# Substitutions in a nanobody against ribonuclease P protein subunit p29

The target is ribonuclease P protein subunit p29 from Phlebotominae: MSSKHFICQRKGVSLDDAEMLHDLWSQYAEGFLKQHNINEDNVKSRSDLKDIVQKMELIGAKIEIKKAKCSSIVGTRGIIIMDSKNMLTLVNLAGRVIHLPKIDCVFEMSIGNLTLLVFGKFLTMRIADRCVKTYKNVLSHEL

The starting binder is a nanobody, numbered sequentially along its chain: QVQLVESGGGLVQPGRSLRLSCAASGYTFSDRVMAWYRQAPGKQRELVASIVSERLKAYADSVKGRFTISRDNGKNTVYLQMNSLKPEDTAVYYCNVIFDNYWGQGTQVTVSS

The two are predicted to dock like this:
Amino acid sequence: MSSKHFICQRKGVSLDDAEMLHDLWSQYAEGFLKQHNINEDNVKSRSDLKDIVQKMELIGAKIEIKKAKCSSIVGTRGIIIMDSKNMLTLVNLAGRVIHLPKIDCVFEMSIGNLTLLVFGKFLTMRIADRCVKTYKNVLSHEL
Amino acid sequence: QVQLVESGGGLVQPGRSLRLSCAASGYTFSDRVMAWYRQAPGKQRELVASIVSERLKAYADSVKGRFTISRDNGKNTVYLQMNSLKPEDTAVYYCNVIFDNYWGQGTQVTVSS
Repeated sequence: MSSKHFICQRKGVSLDDAEMLHDLWSQYAEGFLKQHNINEDNVKSRSDLKDIVQKMELIGAKIEIKKAKCSSIVGTRGIIIMDSKNMLTLVNLAGRVIHLPKIDCVFEMSIGNLTLLVFGKFLTMRIADRCVKTYKNVLSHEL
Repeated sequence: QVQLVESGGGLVQPGRSLRLSCAASGYTFSDRVMAWYRQAPGKQRELVASIVSERLKAYADSVKGRFTISRDNGKNTVYLQMNSLKPEDTAVYYCNVIFDNYWGQGTQVTVSS
């Protein structure tokens, strides 16, 4: 194998790799919800849902952006490939990399038959205001 | 500049173990998806294992139960523990940062009597 600049450039990301990661993530995510006894019947009554999902691995999740500061990316579907303190990085269906600031975004995330509405501001730090956000239960079917 | 350095390959008898290491310089692994791929002579490169976190790892069916991927963020290193090695595991093993497409040079593993 040639070693000169064979390292692929960061301009495009393999969709096959992203879909593989999503398949792995899907198995994990369904198991994660089952481990915490979260299902369609009880999700709206779980006051601890936000805390549980904040500990969840998001890399590999397929999401649809519902709200963002940059309105041009609203409606974009993609697979999360990086989850840093303040940013999510997605690969969209065309294989393009999209950087999404967490603070102002809202996205849908599907796990099995359950669809969660996730507010990115609750993913930016571990010191989120739990008392106020717990009352809202932001990962429920509020919409 | 980013460099990935694989080590720990070699010639071993069937049933033995090897531990591969992949250390990075100029790059931090801790928030990246890391993988080991392998390529045997005359075959396409295939995914062996990937790690997102200690709770999210994937393995090729042919290595499940025998190989373990792990990461030491303090040493900026990814490992592949390969137990119960078989001749079919003979290949060049590559460390990869999946979505940044950084590849190491590879390390040869040969399992033979």

Every structure here, and every gain, loss or lack of change, is computed rather than measured.

## Trial 1: V33→S, R55→L and D100→W

Do V33→S in CDR1, R55→L in CDR2 and D100→W in CDR3 raise binding?

They don't; they lower predicted binding. Neither the starting design nor this variant has a reliable placement on the target, so contacts cannot explain the result. The starting design remains the reference, the best design so far, on which each trial builds.

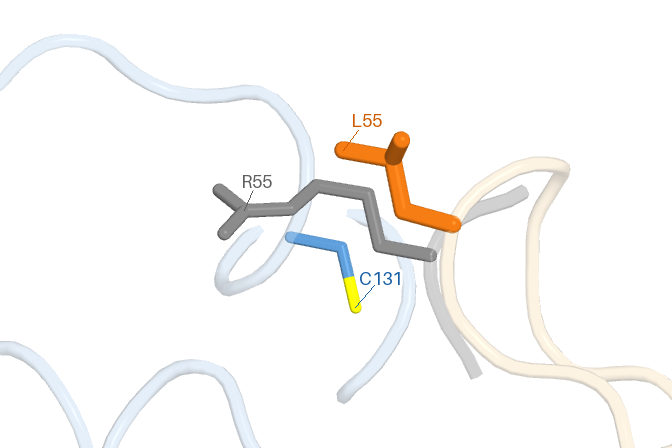
R55→L near target C131, with the old binder overlaid on the new pose, the old side chain gray, the new one orange and the target blue. Only one of the repeated predictions is pictured each time, with dashes for its possible hydrogen bonds; a bond that most other predictions lack is treated as absent in the text.

## Trial 2: L56→V

How would L56→V in CDR2 change the interaction with the target?

It is predicted to weaken it. Valine is shorter than leucine and branches closer to the backbone, but the pose is still too uncertain to show why that matters. L56 stays.

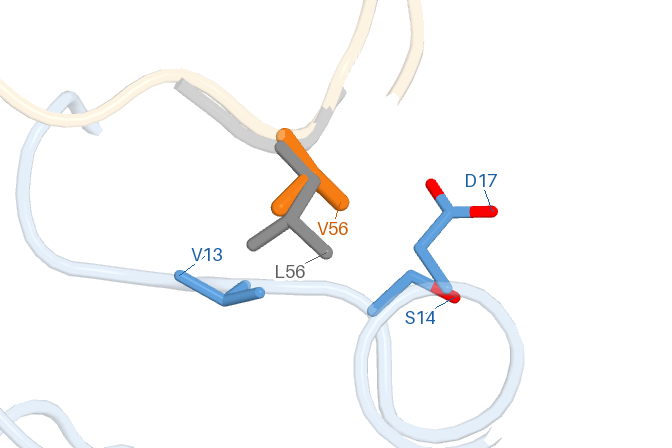
L56→V with target V13, S14 and D17, the old binder overlaid on the new pose.

## Trial 3: S50→L

Does S50→L in CDR2 give tighter, looser or the same binding?

Much tighter, by prediction. The binder now takes a well-defined pose, with L50 against target M20 and L24. These hydrophobic residues lie a helical turn apart, and leucine probably covers them better than a small, polar serine can. This design becomes the reference.

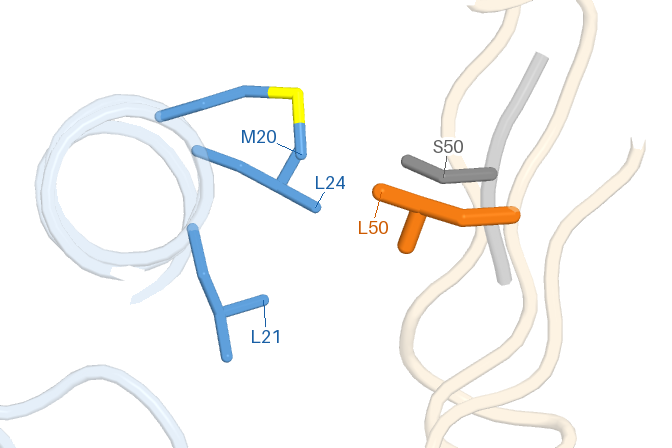
S50→L with target M20, L21 and L24.

## Trial 4: R55→I

Could R55→I in CDR2 boost the binder's affinity?

No, predicted affinity falls sharply. In the reference, binder R55 donates a hydrogen bond to the backbone of target K55 and rests against target I127. Isoleucine has neither arginine's reach nor its side-chain donors, which may be why the variant has no dependable pose. Binder R55 is kept.

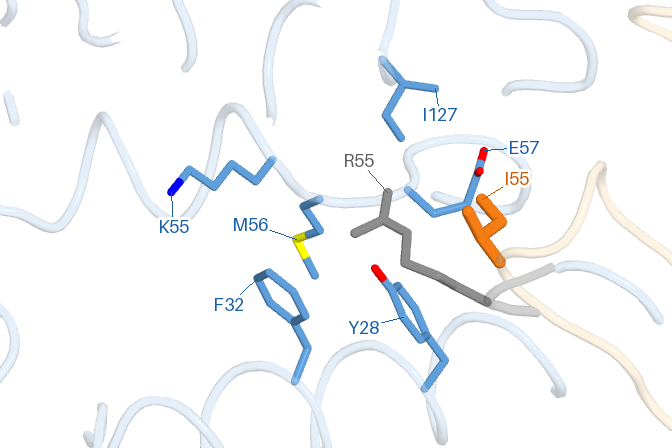
R55→I with target Y28, K55, E57 and I127, the variant overlaid on the earlier pose.

## Trial 5: Y102→T

What effect does Y102→T in CDR3 have on how well the binder recognises the target?

Predicted recognition looks essentially the same. Y102 only grazes target I7, and threonine makes no lasting contact, so the ring seems to contribute little. The reference keeps Y102.

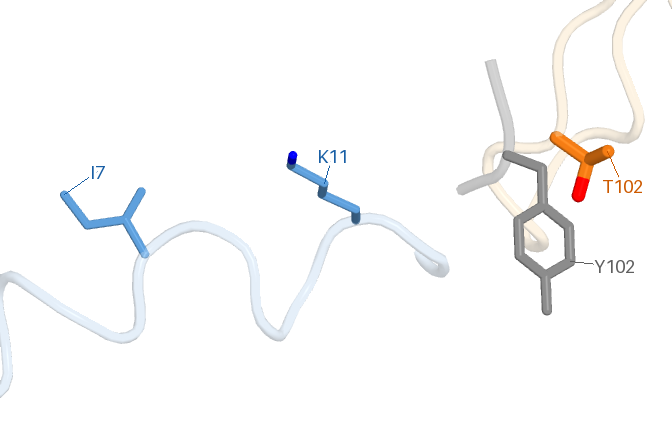
Y102→T with target I7 and K11.

## Trial 6: R32→Y and I98→M

Do R32→Y in CDR1 and I98→M in CDR3 confer improved recognition?

Yes, predicted recognition improves greatly. R32 contacts target M82, while tyrosine also reaches target F6 and I7, a nonpolar group that plausibly suits a ring better than a charge. M98 lies against target D17, as isoleucine does.

The pose shifts, bringing binder D31 against target M82 and D83, with a backbone-to-backbone hydrogen bond to D83. This trial cannot divide the credit between the substitutions, and both enter the reference.

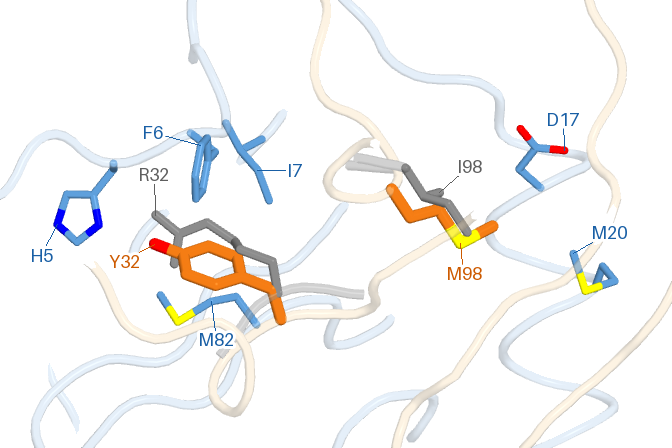
R32→Y and I98→M with target F6, I7, D17 and M82.

## Trial 7: Y32→H

Does Y32→H raise binding?

It doesn't; predicted binding drops steeply. Histidine keeps target M82 but loses F6 and I7, suggesting that its smaller, more polar ring covers this patch poorly. As the binder moves, its L50 leaves target M20 and its N101 leaves target K11. Y32 stays.

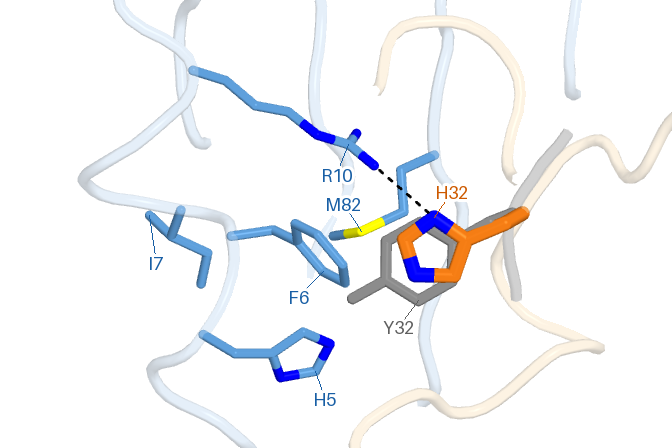
Y32→H with target F6, I7 and M82.

## Trial 8: Y32→D

How would Y32→D change the interaction?

It is expected to weaken it greatly. Aspartate holds none of tyrosine's contacts with target F6, I7 and M82, probably because a short, charged side chain suits them poorly. Binder D31 also loses its packing and its backbone bond to target D83. New contacts from binder V33 to target I59 and binder L47 to target M20 do not compensate, and the reference stands.

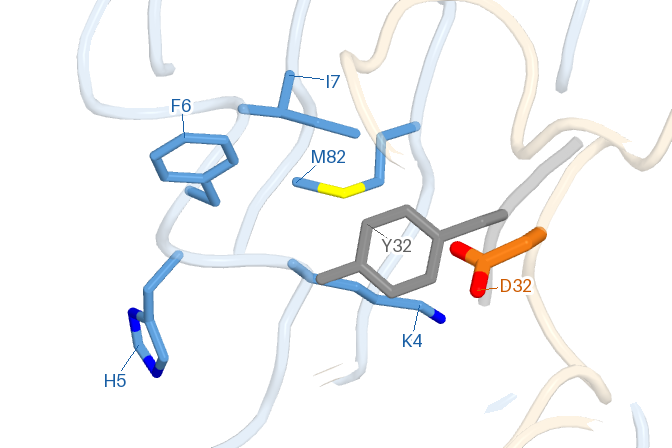
Y32→D with target F6, I7 and M82.

## Trial 9: L50→V, S53→H and A58→I

What is the verdict on L50→V, S53→H and A58→I, all in CDR2: tighter, looser or the same?

Far looser, as modelled. Where S53 only brushes target E57, histidine hydrogen-bonds to it and meets target I59 and I127. I58 keeps alanine's contact with target L24. However, the shorter V50 loses target M20, and the shifted pose separates binder D31 from target M82 and D83. These losses may outweigh the gains, though no single substitution can be blamed. None is kept.

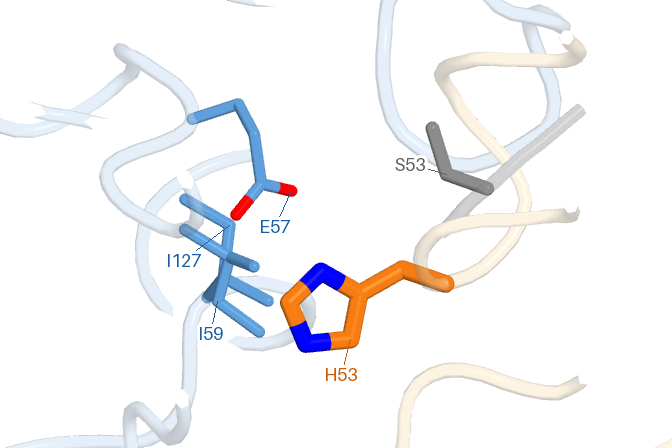
S53→H with target E57, I59 and I127, the old binder overlaid on the new pose.

## Trial 10: V33→F

Could V33→F in CDR1 boost affinity?

No, computed affinity is much reduced. Phenylalanine keeps valine's contact with target L21 and adds I59 and I81. In the altered pose, target E57 gains a hydrogen bond from binder S53 and a salt bridge from binder R55. Yet binder D31 loses target D83 and S84, backbone bond included. The bulky ring may make room for itself at that pairing's expense. V33 stays.

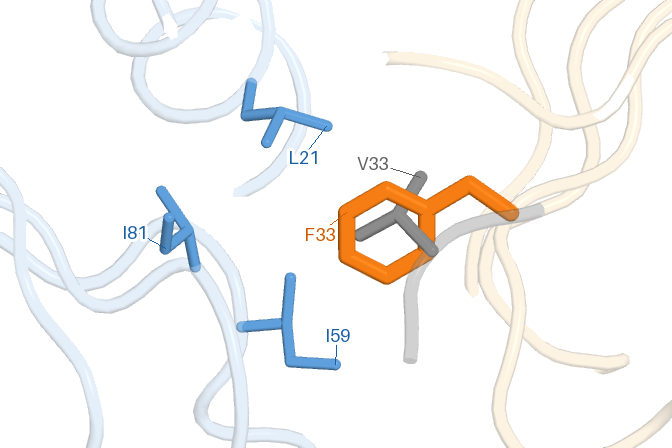
V33→F with target L21, I59 and I81.

## Trial 11: Y32→V, K57→I and M98→W

How do Y32→V, K57→I and M98→W, one in each CDR, affect recognition?

Predicted recognition suffers badly. Tryptophan extends methionine's contact with target D17 to V13 and L21, and the pose moves. Binder position 57 only skims target L24 with either side chain. Valine keeps target M82 but gives up F6 and I7, as histidine does, making it a plausible but unproven cause. The reference is unchanged.

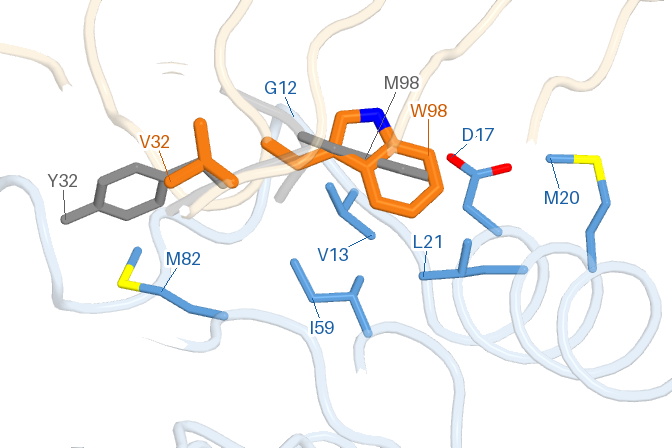
Y32→V and M98→W with target V13, D17, L21 and M82.

## Trial 12: V97→L

Does V97→L in CDR3 confer improved recognition?

No, modelled recognition worsens. Valine sits against target F6 and I7, whereas leucine hardly reaches I7 and loses F6. Binder T28 gains target R126, while binder N101 loses target K11. Valine and leucine are both hydrophobic, so shape is the likelier explanation. V97 stays.

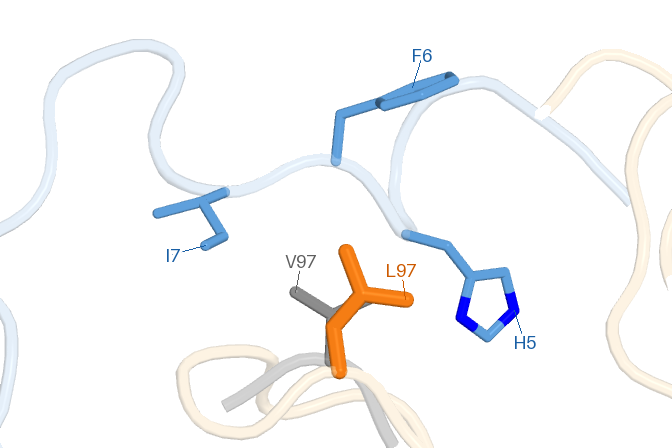
V97→L with target H5, F6 and I7.

## Trial 13: Y27→M, Y32→F and L56→Y

Do Y27→M and Y32→F in CDR1, with L56→Y in CDR2, raise binding?

They don't; predicted binding is far lower. L56 contacts target L24 and Y28; tyrosine keeps L24, trades Y28 for W25, E57 and I59, and hydrogen-bonds to the I59 backbone. Meanwhile, binder position 27 loses target F6, and position 32 keeps F6 but exchanges I7 and M82 for S3. Binder D31 parts from target M82 and D83 in the new pose. Displacement of CDR1 may explain the loss, but the substitutions are not separated. All are discarded.

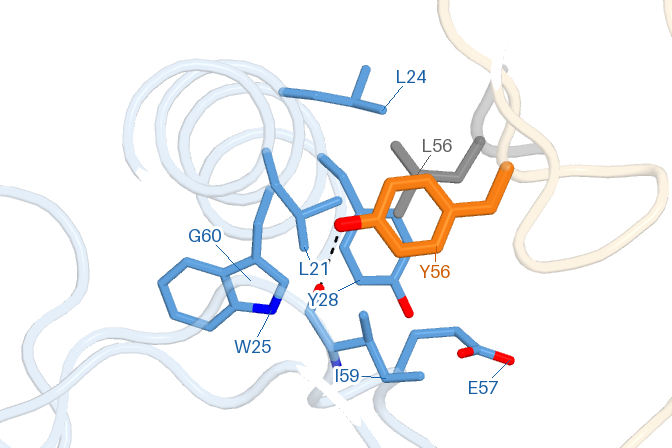
L56→Y with target L24, W25, Y28, E57 and I59.

## Trial 14: L56→I

How would L56→I change the interaction?

It is predicted to strengthen it. Leucine lies against target L24 and Y28, and isoleucine against Y28 and E57, while binder L50 picks up target L24. Isoleucine's shape may seat CDR2 better along the helix. Binder N101 loses target K11 here too, so that contact appears dispensable. I56 joins the reference.

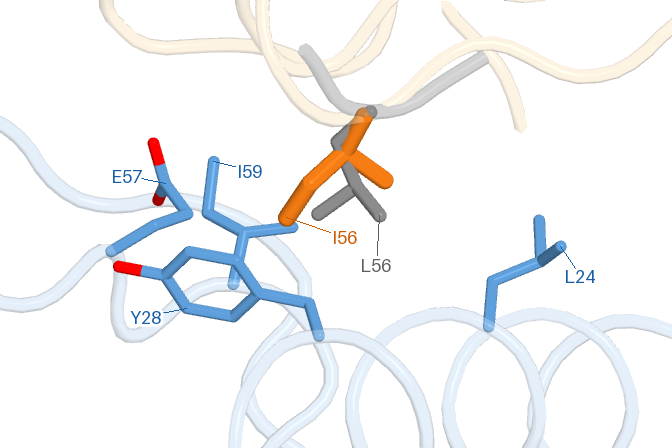
L56→I with target L24, Y28, E57 and I59.

## Trial 15: Y27→F, A58→G and D100→Y

Is binding tighter, looser or the same with Y27→F, A58→G and D100→Y?

Tighter, by prediction. In CDR3, position 100 moves from target F6 to I81, whose nonpolar side chain could suit a ring. Binder position 27 loses its current contact, target K4, and G58 only skirts target M20 and L24, where alanine rests on L24.

The pose changes: binder L47 gains target M20, while binder V33 and V97 lose target L21 and F6, respectively. These mixed changes do not single out a cause. All three substitutions enter the reference.

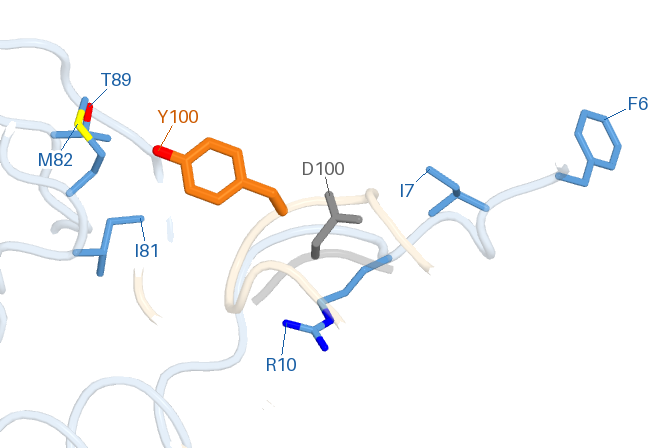
D100→Y with target F6, I7, I81 and M82.

## Trial 16: Y32→R, V52→A and Y100→D

Could Y32→R, V52→A and Y100→D boost affinity?

No, they reduce predicted affinity. R32 touches target M82, as Y32 now does. In CDR2, alanine retains valine's contact with target I59 but not E57, and in CDR3, aspartate loses target I81. Binder S53 gains a hydrogen bond to target E57, but binder D31 loses its backbone bond to target D83. Any of these losses could contribute, and the reference stands.

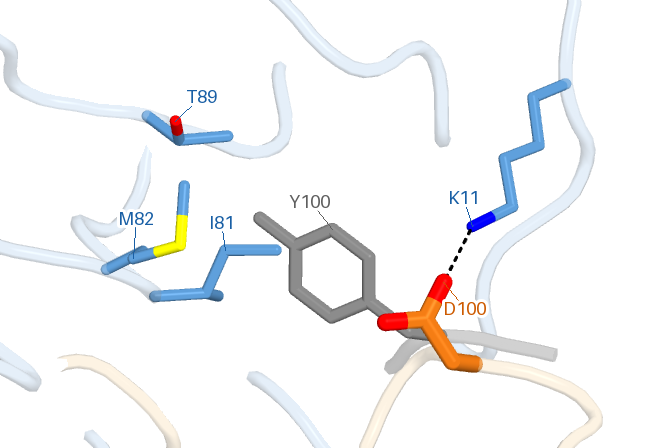
Y100→D with target K11, I81, M82 and T89.

## Trial 17: D31→N, V52→R and N96→W

What do D31→N, V52→R and N96→W do to recognition?

Computed recognition suffers. R52 keeps valine's contacts with target E57 and I59 and adds a salt bridge to E57. In CDR3, W96 reaches target D17, where asparagine has no stable partner. But neutral N31 merely brushes target I59 and M82, without aspartate's salt bridge to target R126 or backbone bond to target D83.

The binder also shifts, taking its L50 off target L24 and its F99 off target D17 and A18. Either the lost charge or the added bulk could be responsible. None of these substitutions is kept.

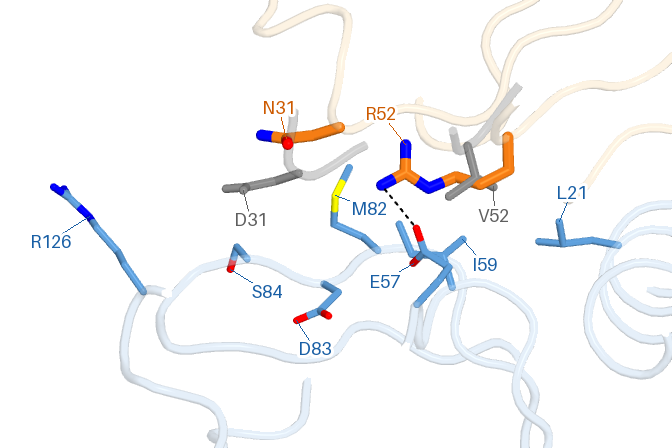
D31→N and V52→R with target E57, I59, M82, D83 and R126.

## Trial 18: Y100→S and N101→D

Do Y100→S and N101→D in CDR3 confer improved recognition?

No; predicted recognition is about level. Serine leaves target I81 and lightly touches I7, C8 and Q9. D101 replaces asparagine's packing against target I7 and Q9 with a hydrogen bond to Q9. As the pose adjusts, binder F27 meets target I7 and binder Y32 meets target I7 and C8, perhaps offsetting the losses. The reference keeps Y100 and N101.

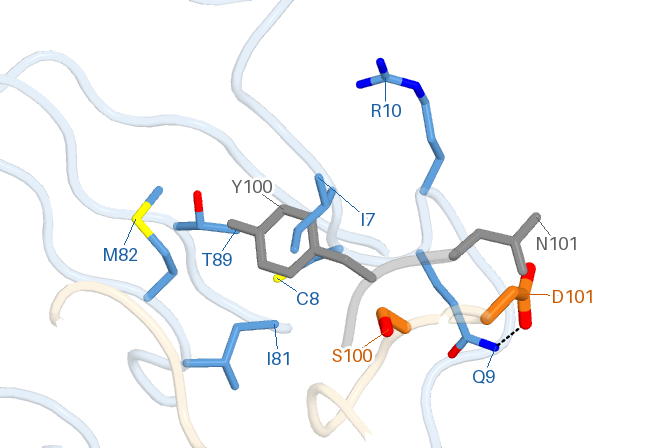
Y100→S and N101→D with target I7, C8, Q9 and I81.

## Y27→F, R32→Y, S50→L, L56→I, A58→G, I98→M and D100→Y together

The best design overall comes from trial 15 and is predicted to bind far better than the start: QVQLVESGGGLVQPGRSLRLSCAASGFTFSDYVMAWYRQAPGKQRELVALIVSERIKGYADSVKGRFTISRDNGKNTVYLQMNSLKPEDTAVYYCNVMFYNYWGQGTQVTVSS

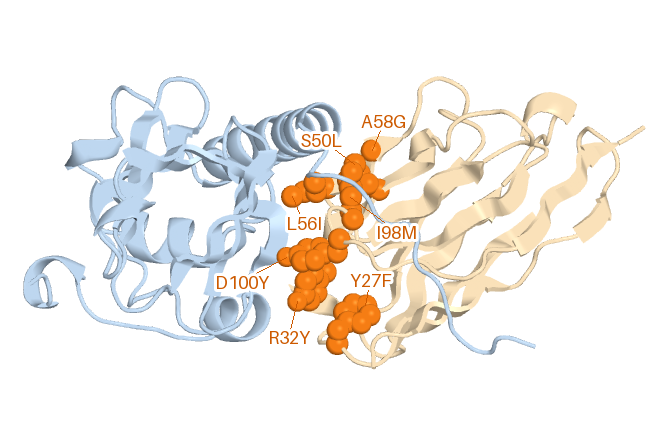
The final complex, with the target pale blue, the binder pale orange and side chains that differ from the start as orange spheres.

What does this target want from a binder?

The predictions favor hydrophobic side chains along the target helix. Leucine at binder position 50 covers target M20 and L24, and isoleucine at 56 meets target L24, W25, Y28 and nearby E57 in the final pose. Each choice is supported by a single-substitution trial. Binder L47 adds contact with target M20, and V52 with target E57 and I59. Binder F99 spans target V13, D17, A18, L21 and I81, while M98 rests on target D17 and framework Y37 hydrogen-bonds to it. Binder positions 37, 47 and 99 are untested.

In CDR1, the predictions favor tyrosine at 32, against target M82, and aspartate at 31, paired with the backbone of target D83 and the charge of target R126. Every variant that loses this backbone bond fares worse, even when it gains contacts elsewhere.

The computed results argue against histidine or aspartate at binder position 32, phenylalanine for valine at 33, isoleucine for arginine at 55 and leucine for valine at 97. Positions 100 to 102 appear more tolerant. Overall, they favor side chains that fit the target helix while leaving CDR1 in place.